How does a small antibody domain grip a patch of protein that is greasy in one place, acidic in another and lined with polar groups in between? That is the problem posed by the T9SS type A sorting domain-containing protein from an Ignavibacteria bacterium. The chain shown here may be just one domain of it. Domains of this kind typically direct proteins to the type IX secretion system. A binder must bury nonpolar side chains against the greasy spots, satisfy the polar groups and cope with the negative charge, all on one compact surface.

The target's sequence: MSIFPNPAKDLCVIRSTDGTEITSIQVYSSIGTLVLSQTPNGSEAQLDTSTLPAGVYHLSVIGPVIGHTSSRICVTP

The binder is a nanobody, which reaches its target mainly through three loops, CDR1, CDR2 and CDR3. It is the first running best, the design each variant is judged against until another replaces it.

The starting nanobody's sequence: QVQLQESGGGLVQAGGSLRLSCAASGRTSSVYAYGWFRQAPGKEREFVAAVSWRIGLTYYADSVKGRFTISRDNAKNTVFLQMNSLKPEDTAVYYCAGKTKNFDYNSEEYYDYWGKGTQVTVSS

Computed backbone of the complex, before any changes:
């Protein structure tokens, strides 16, 4: 799974590198507040991060093959 | 409060095109994204397309990909739905909707503001 750009300013792309499906994406603030959620259709999702304050966020990605994967993304001003 | 007014609906032959407009007024600065939903008689309302306001990311239902295009004019607070290659199954009341949170674009439960709808009828 690739996450780019990281750090992100306005846009972050999440792509399954082997083409398998992504069914859920959730982004949480450093204190655990859900700030972005998507149910993508396919192996790629584009996240609009332009309204997120600068900082570190926790990314949760779910898919039938991927399972439940966690990562960190940084959002810049 | 945000008010949404749709226009551009009507009767068109299969294979034809229509362009819907949605004019937004009121406290529009709070709106994160706008979407189009549609409801055919006897069916549940379903997602058609959405656009995020600041950077213009677009989302489409599978049934309309390649045929419909959502766009926006930030200066006029207006959202458009260009509908090409229309089919009889596209017949429905089309609703403009607006949302304040960056949650799922395809779930009507996350849309806070709704227009009254505009009828689109596609004859075979």
């Amino acid at each position: 799974m690739s996450i780019f750009p990281n750090p992100a300013k306005d846009l972050c792309v999440i792509r399954s590198t082997d083409g398998t499906e992504i069914t859920s994406i959730q982004v949480y603030s450093s204190i655990g507040t859900l700030v972005l959620s998507q149910t993508p259709n396919g192996s790629e999702a584009q996240l609009d991060t332009s309204t997120l304050p600068a900082g570190v966020y926790h990314l949760s990605v779910i898919g039938p093959v991927i399972g439940h994967t966690s990562s960190r993304i940084c959002v810049t001003p | 409060q945000v008010q949404l007014q749709e226009s551009g609906g009507g009767l068109v032959q299969a294979g034809g095109s229509l362009r819907l407009s949605c004019a937004a007024s009121g406290r529009t600065s709070s709106v994160y994204a706008y979407g189009w939903f549609r409801q055919a008689p006897g069916k549940e309302r379903e997602f058609v397309a959405a656009v995020s306001w600041r950077i213009g990311l677009t989302y489409y239902a599978d049934s309309v990909k390649g045929r419909f295009t959502i766009s926006r004019d930030n200066a006029k607070n207006t959202v458009f739905l260009q509908m090409n290659s229309l089919k009889p199954e596209d017949t429905a009341v089309y609703y403009c909707a607006g949302k304040t949170k960056n949650f799922d674009y395809n779930s009507e439960e996350y849309y806070d503001y709704w227009g009254k709808g505009t009828q689109v009828t596609v004859s075979s």

Residues are numbered sequentially along each chain. Every structure and every outcome here is computed, and no experiment has yet tested any of these effects.

On the target, strands supply Leu11, Val35 to Gln38 and Gln46 to Asp48, while loops supply Asp10, Leu34, Thr39 to Asn41 and Ser50 to Leu52. Which binder side chains suit this mixture?

Begin in CDR2. Does Ser52→Arg confer improved recognition of the target?

Prediction: No, recognition worsens, and the running best stands. The binder's Ser52 hydrogen-bonds to the target's Asp48. With Arg52, the model finds no placement it can trust. Arginine's positive charge might seem welcome beside an aspartate, so its bulk is the likelier problem.

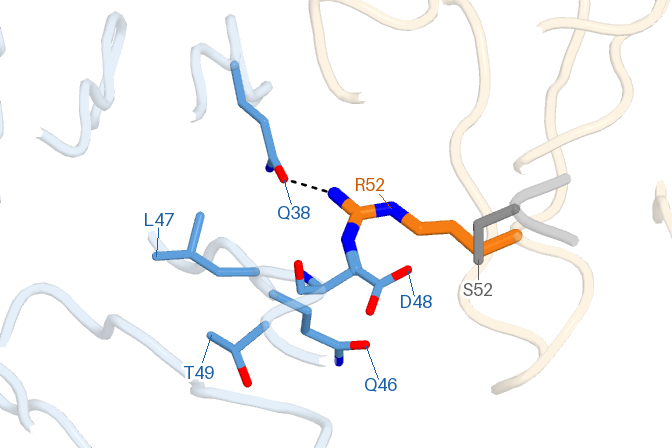
Ser52→Arg near target residues Gln46, Leu47 and Asp48, with the old side chain gray, the new one orange and the target's residues blue. In every panel, a dashed line is a polar contact in that particular model; the text counts only contacts that most of the models share.

Should Arg54→Thr/Ile55→Val/Tyr59→Phe, all in CDR2, be considered a gain-of-binding variant?

Prediction: No, it loses binding, and the running best is kept. Arg54 hydrogen-bonds to the backbone of Ser50, Ile55 packs against Asp10 and Asp48, and Tyr59 hydrogen-bonds to Gln38 and to the backbone of Gln46. None of the replacements has a dependable modelled position. Each mutation removes size or a polar group, which may add up, but the trio cannot show which one matters.

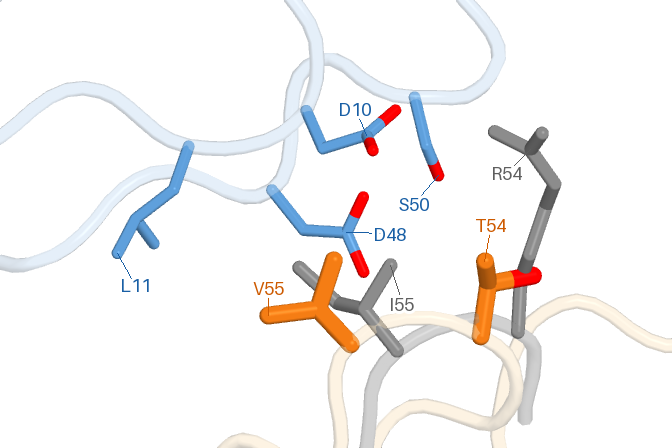
Arg54→Thr and Ile55→Val beside target residues Asp10, Leu11, Asp48 and Ser50.

Turn to CDR3. Is binding to the target preserved in the Asn102→Glu/Phe103→Trp variant?

Prediction: No, it's reduced, so the running best does not change. Asn102 packs on Leu36 and hydrogen-bonds to the backbone of Asp48, while its own backbone pairs with that of Ser37. Phe103 lies against Leu34 and Leu36. The new pair leaves the pose uncertain. Glutamate brings negative charge close to Asp48, a plausible source of repulsion, though tryptophan's extra bulk could equally be at fault.

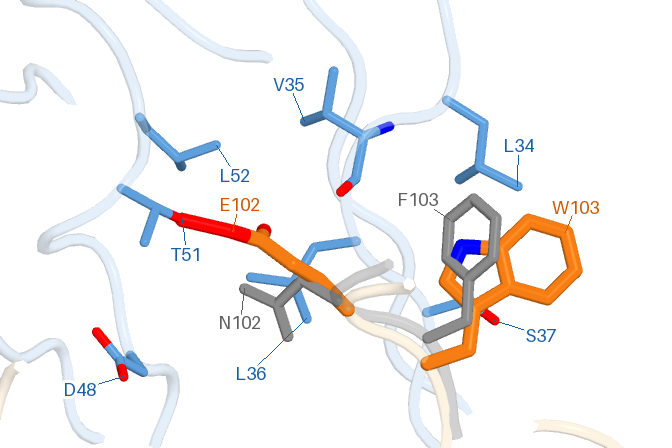
Asn102→Glu and Phe103→Trp near target residues Leu34, Leu36, Ser37 and Asp48.

Is binding gained or reduced with Ser52→Lys/Arg54→His/Asn102→Tyr, which spans CDR2 and CDR3?

Prediction: Reduced; the running best remains in place. These positions start with hydrogen bonds to Asp48, to the backbone of Ser50 and to the backbone of Asp48, respectively. Afterwards the model cannot settle how the binder sits. Lysine and tyrosine are both much larger than what they replace, so crowding is a reasonable guess, but the three effects cannot be separated.

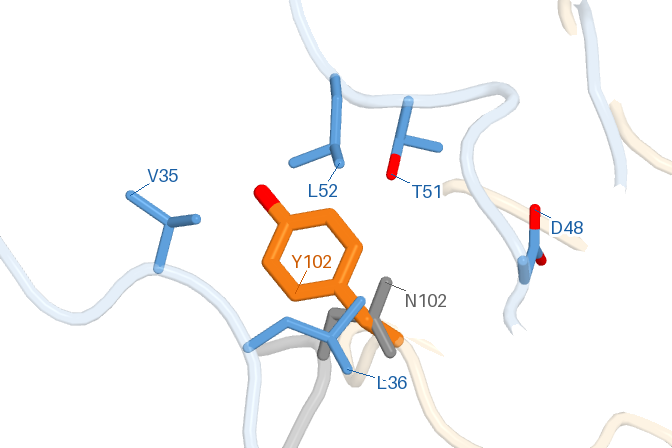
Asn102→Tyr near target residues Val35, Leu36, Asp48 and Thr51.

Up, down, or flat: binding after Tyr59→Ile in CDR2?

Prediction: Flat, and the running best is retained. Tyr59 gives up its hydrogen bonds to Gln38 and the backbone of Gln46, and Ile59 makes no steady contact in their place. Nearby, the binder's Leu57 also stops packing on Leu11. The contacts alone would suggest a cost, and they don't explain why none is predicted.

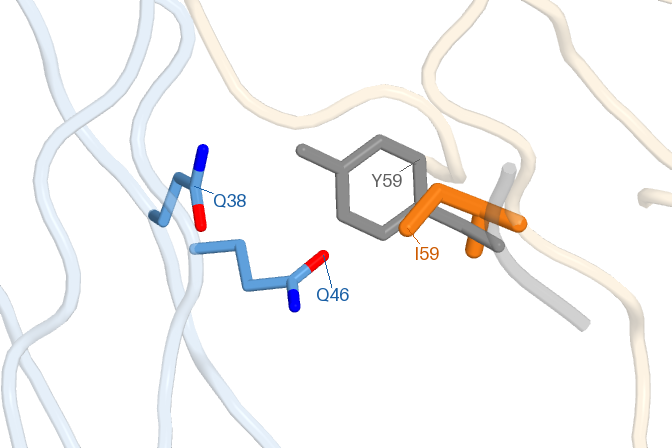
Tyr59→Ile beside target residues Gln38 and Gln46.

Does Ile55→Asn, also in CDR2, confer improved recognition of the target?

Prediction: No, recognition worsens, leaving the running best as it was. Ile55 packs against Asp10 and Asp48; for Asn55 there is no reliable pose. Despite the acidic neighbors, a polar side chain appears to be a poor substitute for a nonpolar one here.

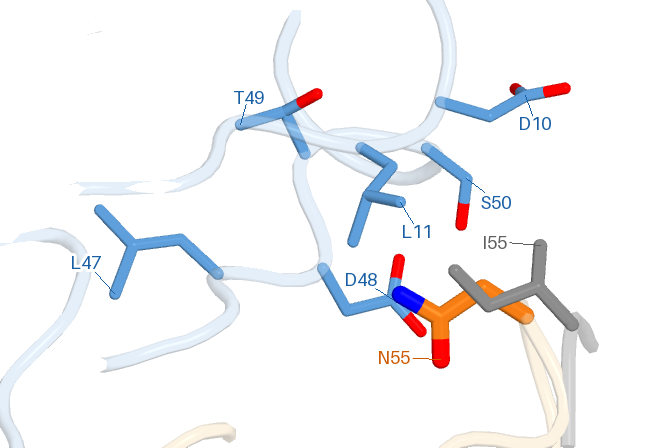
Ile55→Asn, laid onto the earlier design's pose, near target residues Asp10, Asp48 and Ser50.

Should Ile55→Asn/Tyr59→Gly/Tyr105→His be considered a gain-of-binding variant?

Prediction: No, it loses binding, and the running best holds. Ile55's packing and Tyr59's hydrogen bonds are both at stake, while Tyr105, in CDR3, only grazes Gln38 and Asp48. The variant's pose is again unreliable. Asn55 is predicted to be harmful by itself and might suffice to explain the loss; what Gly59 and His105 add is unknown.

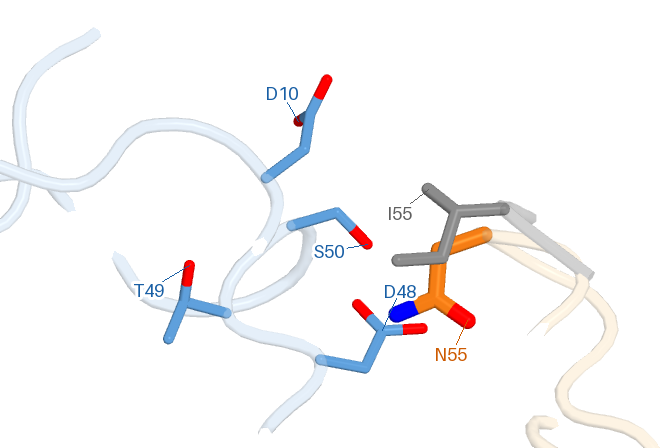
Ile55→Asn, laid onto the earlier design's pose, near target residues Asp10, Asp48 and Ser50.

Is binding to the target preserved in the Ile55→His/Asn106→Thr variant?

Prediction: No, it's reduced; the running best carries on. Ile55 has its packing on the two aspartates, whereas Asn106, in CDR3, makes only slight contact with Thr39. No firm placement emerges for either new residue. Histidine, like asparagine, puts a polar group where a nonpolar one sat, which may be the trouble, though the threonine is not tested separately.

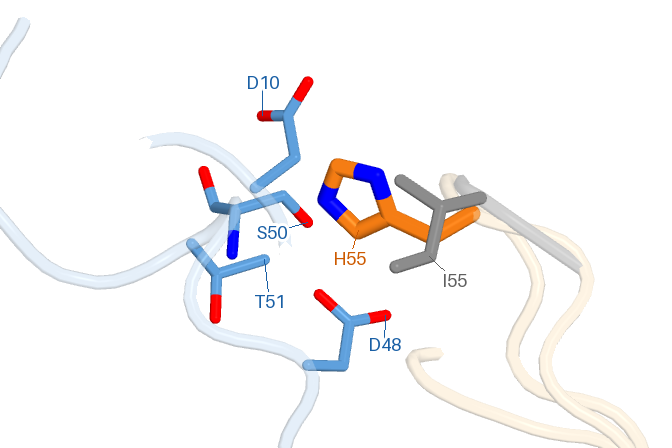
Ile55→His, laid onto the earlier design's pose, near target residues Asp10, Asp48, Ser50 and Thr51.

Is binding gained or reduced with Tyr32→Phe/Asn102→Gln/Phe103→Tyr, which joins CDR1 to CDR3?

Prediction: Gained, and this variant becomes the running best. Phe32 loses tyrosine's hydrogen bond to Asp48 but still packs on Asp48 and Thr51. Gln102 keeps its predecessor's contacts and adds packing on Asp48 and a hydrogen bond to Gln38. Tyr103 still covers Leu34 and Leu36 and now touches Ser37, while Ile55 reaches Leu11. Glutamine's longer polar side chain may help, but the credit belongs to the set.

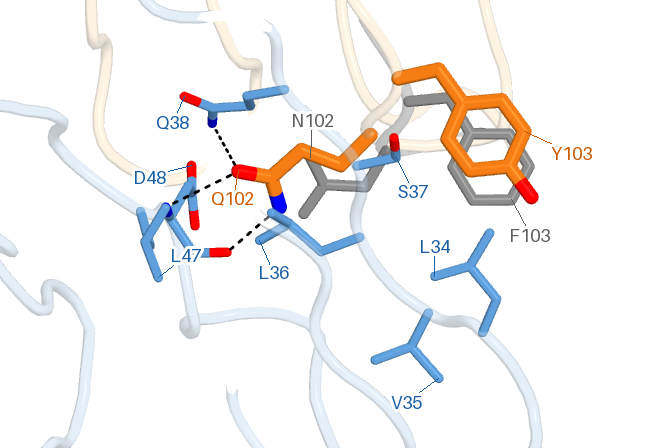
Asn102→Gln and Phe103→Tyr near target residues Leu36, Ser37, Gln38 and Asp48.

Up, down, or flat: binding after Arg54→Ile in CDR2?

Prediction: Down, so the new running best stays. Arg54 packs on Ser50 and hydrogen-bonds to its backbone. The model has no confidence in where Ile54 goes. Isoleucine cannot form a side-chain hydrogen bond, a likely contributor to the loss.

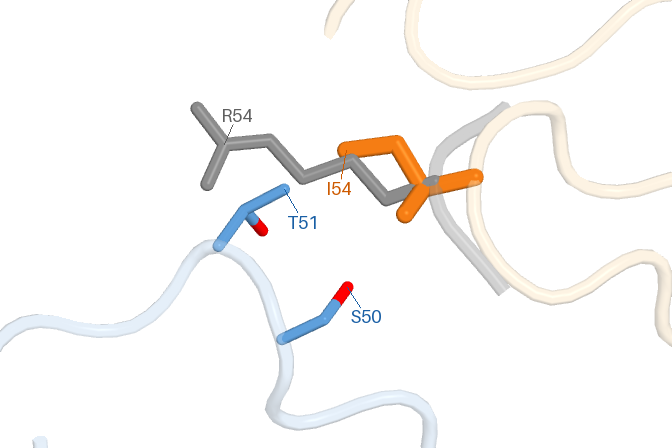
Arg54→Ile near target residues Ser50 and Thr51.

The background has changed since arginine was first placed at position 52. Does Ser52→Arg now confer improved recognition of the target?

Prediction: No, recognition worsens, this time by a large margin, and the running best is unchanged. Ser52 again starts with its hydrogen bond to Asp48, and Arg52 again has no trustworthy pose. The repeat fits the idea that a long side chain is too big for this spot.

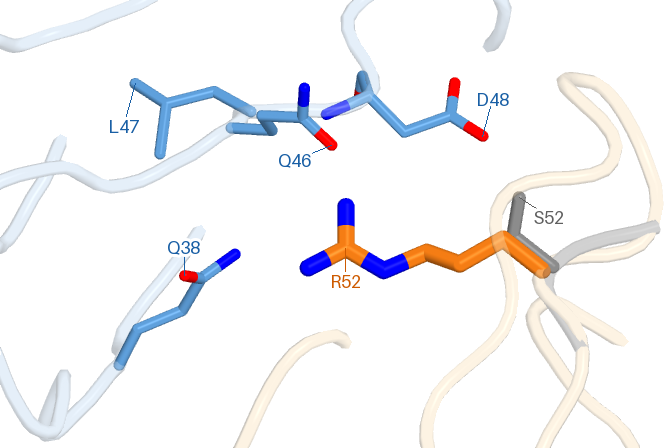
Ser52→Arg, laid onto the earlier design's pose, near target residues Gln38, Gln46 and Asp48.

Should Asp104→Thr in CDR3 be considered a gain-of-binding variant?

Prediction: No, it loses binding, and the running best persists. Asp104 packs on Gln38 and Thr39, its side chain hydrogen-bonds to Thr39, and its backbone pairs with that of Ser37. With Thr104 the arrangement becomes uncertain. Threonine is still polar but lacks aspartate's negative charge, which may be what this polar stretch favors.

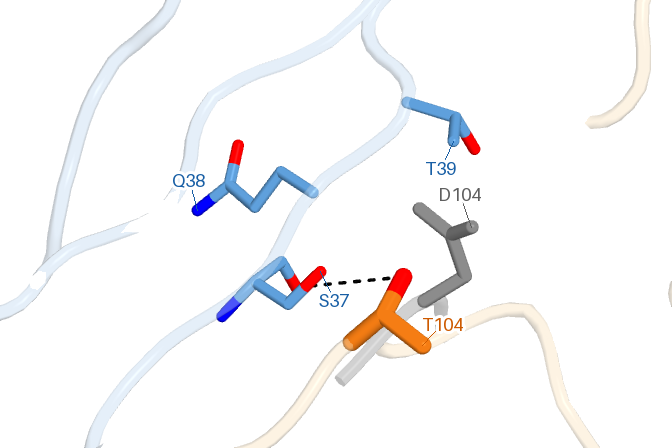
Asp104→Thr near target residues Ser37, Gln38 and Thr39.

Is binding to the target preserved in the Phe32→Trp/Leu57→Lys variant?

Prediction: No, it's reduced, and severely; the running best survives. Phe32 packs on Asp48 and Thr51, and Leu57, in CDR2, packs on Leu11, Gln46 and Asp48. Neither replacement has a credible position. Putting a charged lysine against Leu11 is an obvious suspect, but the larger tryptophan may share the blame.

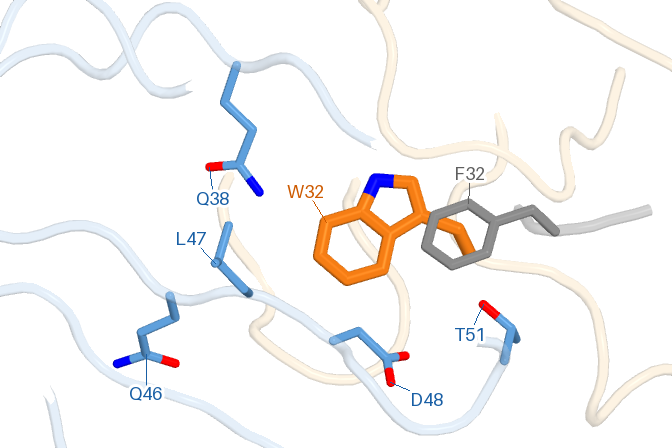
Phe32→Trp near target residues Asp48 and Thr51.

Is binding gained or reduced with Ile55→Leu?

Prediction: Reduced, by a large margin, so the running best is not replaced. Ile55 now packs on Asp10, Leu11 and Asp48, and the model cannot place Leu55 with confidence. Leucine is just as nonpolar and about the same size, so the shape of the side chain seems to matter as well as its greasiness.

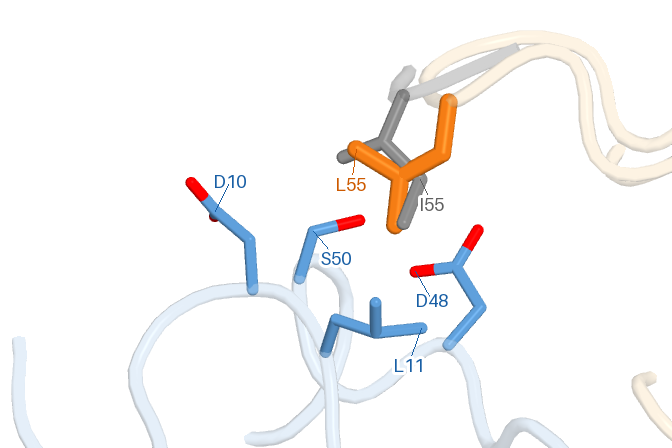
Ile55→Leu near target residues Asp10, Leu11, Asp48 and Ser50.

Up, down, or flat: binding after Phe32→Val in CDR1?

Prediction: Flat, and the running best is kept. Val32 still packs on Thr51 but leaves Asp48, where Ser52 picks up packing instead. Arg54 loses its hydrogen bond to the backbone of Ser50. An aromatic ring therefore seems dispensable at position 32, perhaps because a smaller nonpolar side chain still covers Thr51.

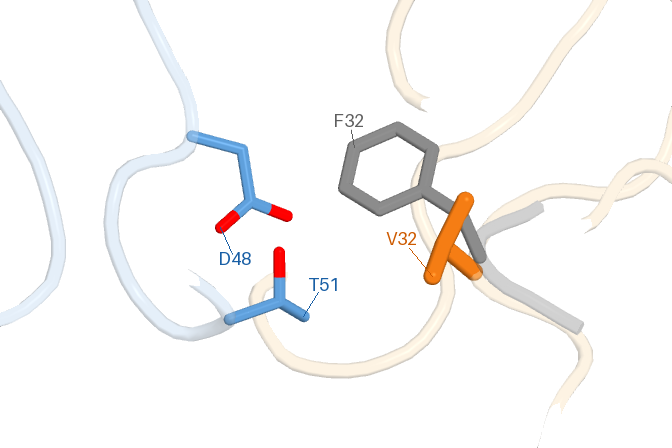
Phe32→Val near target residues Asp48 and Thr51.

Can residues that don't touch the target matter? Does Val31→Ile/Lys101→Asn, in CDR1 and CDR3, confer improved recognition?

Prediction: Yes, recognition improves, by a large margin, and this is the new running best. Neither position has a steady contact with the target before or after. Elsewhere, Ser52 packs on Asp48, the framework's Asp62 hydrogen-bonds to Asn41, and the backbone of Asp104 gains a hydrogen bond to Ser37. Against that, Ile55 no longer packs on Leu11, nor Asp104 on Thr39. These shifts don't clearly explain so large a gain, and the two mutations are not separated.

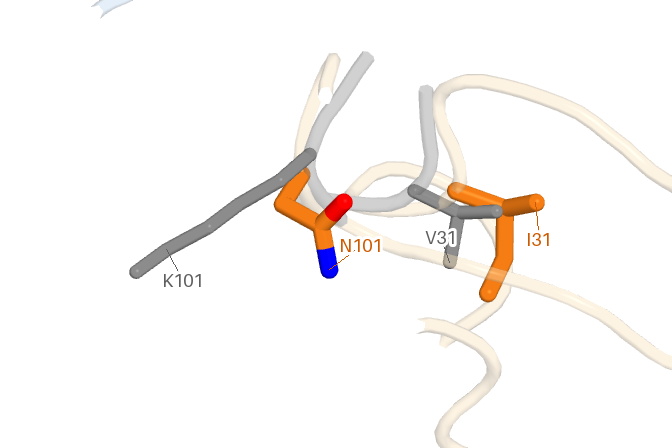
Val31→Ile and Lys101→Asn, with no target residue close enough to be drawn.

Should Leu57→Gly/Tyr105→His be considered a gain-of-binding variant?

Prediction: No, it loses binding heavily, and the running best stays put. Leu57 packs on Leu11, Gln46 and Asp48, and Tyr105 packs on Gln38. The altered pair yields no dependable pose. Glycine has no side chain to cover Leu11, a likely part of the loss, though His105 cannot be cleared.

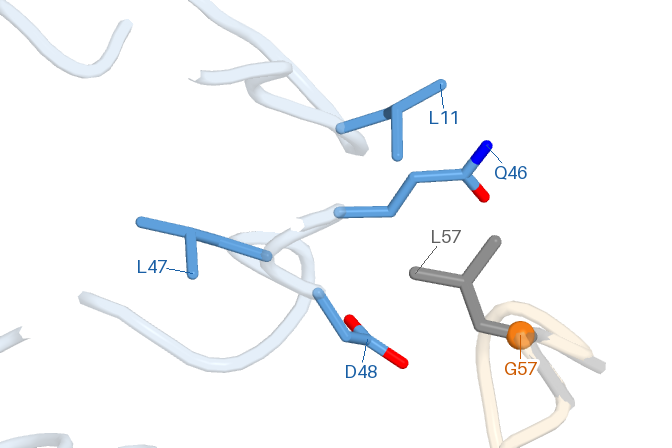
Leu57→Gly, laid onto the earlier design's pose, near target residues Leu11, Gln46 and Asp48.

Is binding to the target preserved in the Ser52→Thr variant?

Prediction: Preserved and improved, so the running best changes to this variant. Thr52 keeps serine's hydrogen bond to Asp48 and its packing there. The listed contacts are the same, so they don't account for the gain; threonine's one extra methyl group may fill a little more space.

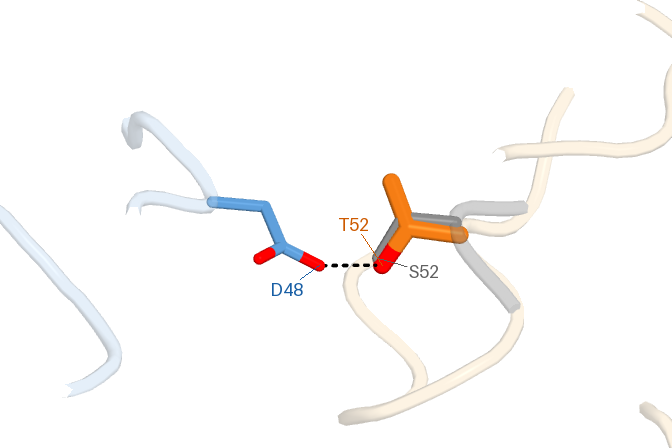
Ser52→Thr beside target residue Asp48.

That last variant is the overall best, and it is predicted to bind far better than the starting nanobody. It carries Val31→Ile, Tyr32→Phe, Ser52→Thr, Lys101→Asn, Asn102→Gln and Phe103→Tyr.

The final nanobody's sequence: QVQLQESGGGLVQAGGSLRLSCAASGRTSSIFAYGWFRQAPGKEREFVAAVTWRIGLTYYADSVKGRFTISRDNAKNTVFLQMNSLKPEDTAVYYCAGKTNQYDYNSEEYYDYWGKGTQVTVSS

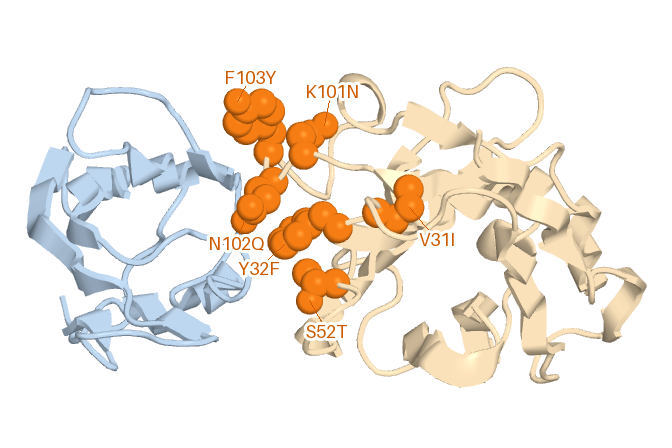
The whole final complex, with the target pale blue, the binder pale orange and the side chains that differ from the start shown as orange spheres.

What, then, does this target want from a binder? Beside Asp48, the predictions favor a small hydroxyl side chain at position 52: threonine over serine, with arginine failing in both backgrounds. Position 55 calls for isoleucine, since asparagine and even leucine lose when tried alone. Leu57 looks like a nonpolar anchor over Leu11, although lysine and glycine there are tested only alongside other mutations.

Arginine is favored at position 54 and aspartate at 104, where isoleucine and threonine, respectively, are predicted to weaken binding. Arg54's hydrogen bond is not the whole story, because the valine variant at position 32 loses it at no predicted cost. Gln102 and Tyr103 suit the strand around Leu36 and Ser37 as part of a winning set, while glutamate and tryptophan there lose as a pair.

Some positions are more forgiving. Position 32 accepts phenylalanine or valine, and position 59 accepts tyrosine or isoleucine. Positions 31 and 101 show that residues without target contacts can still matter, for reasons the contacts leave open. What the predictions advise against is bulk at position 52, polar groups at 55, and treating a hydrogen bond as valuable merely because it is there.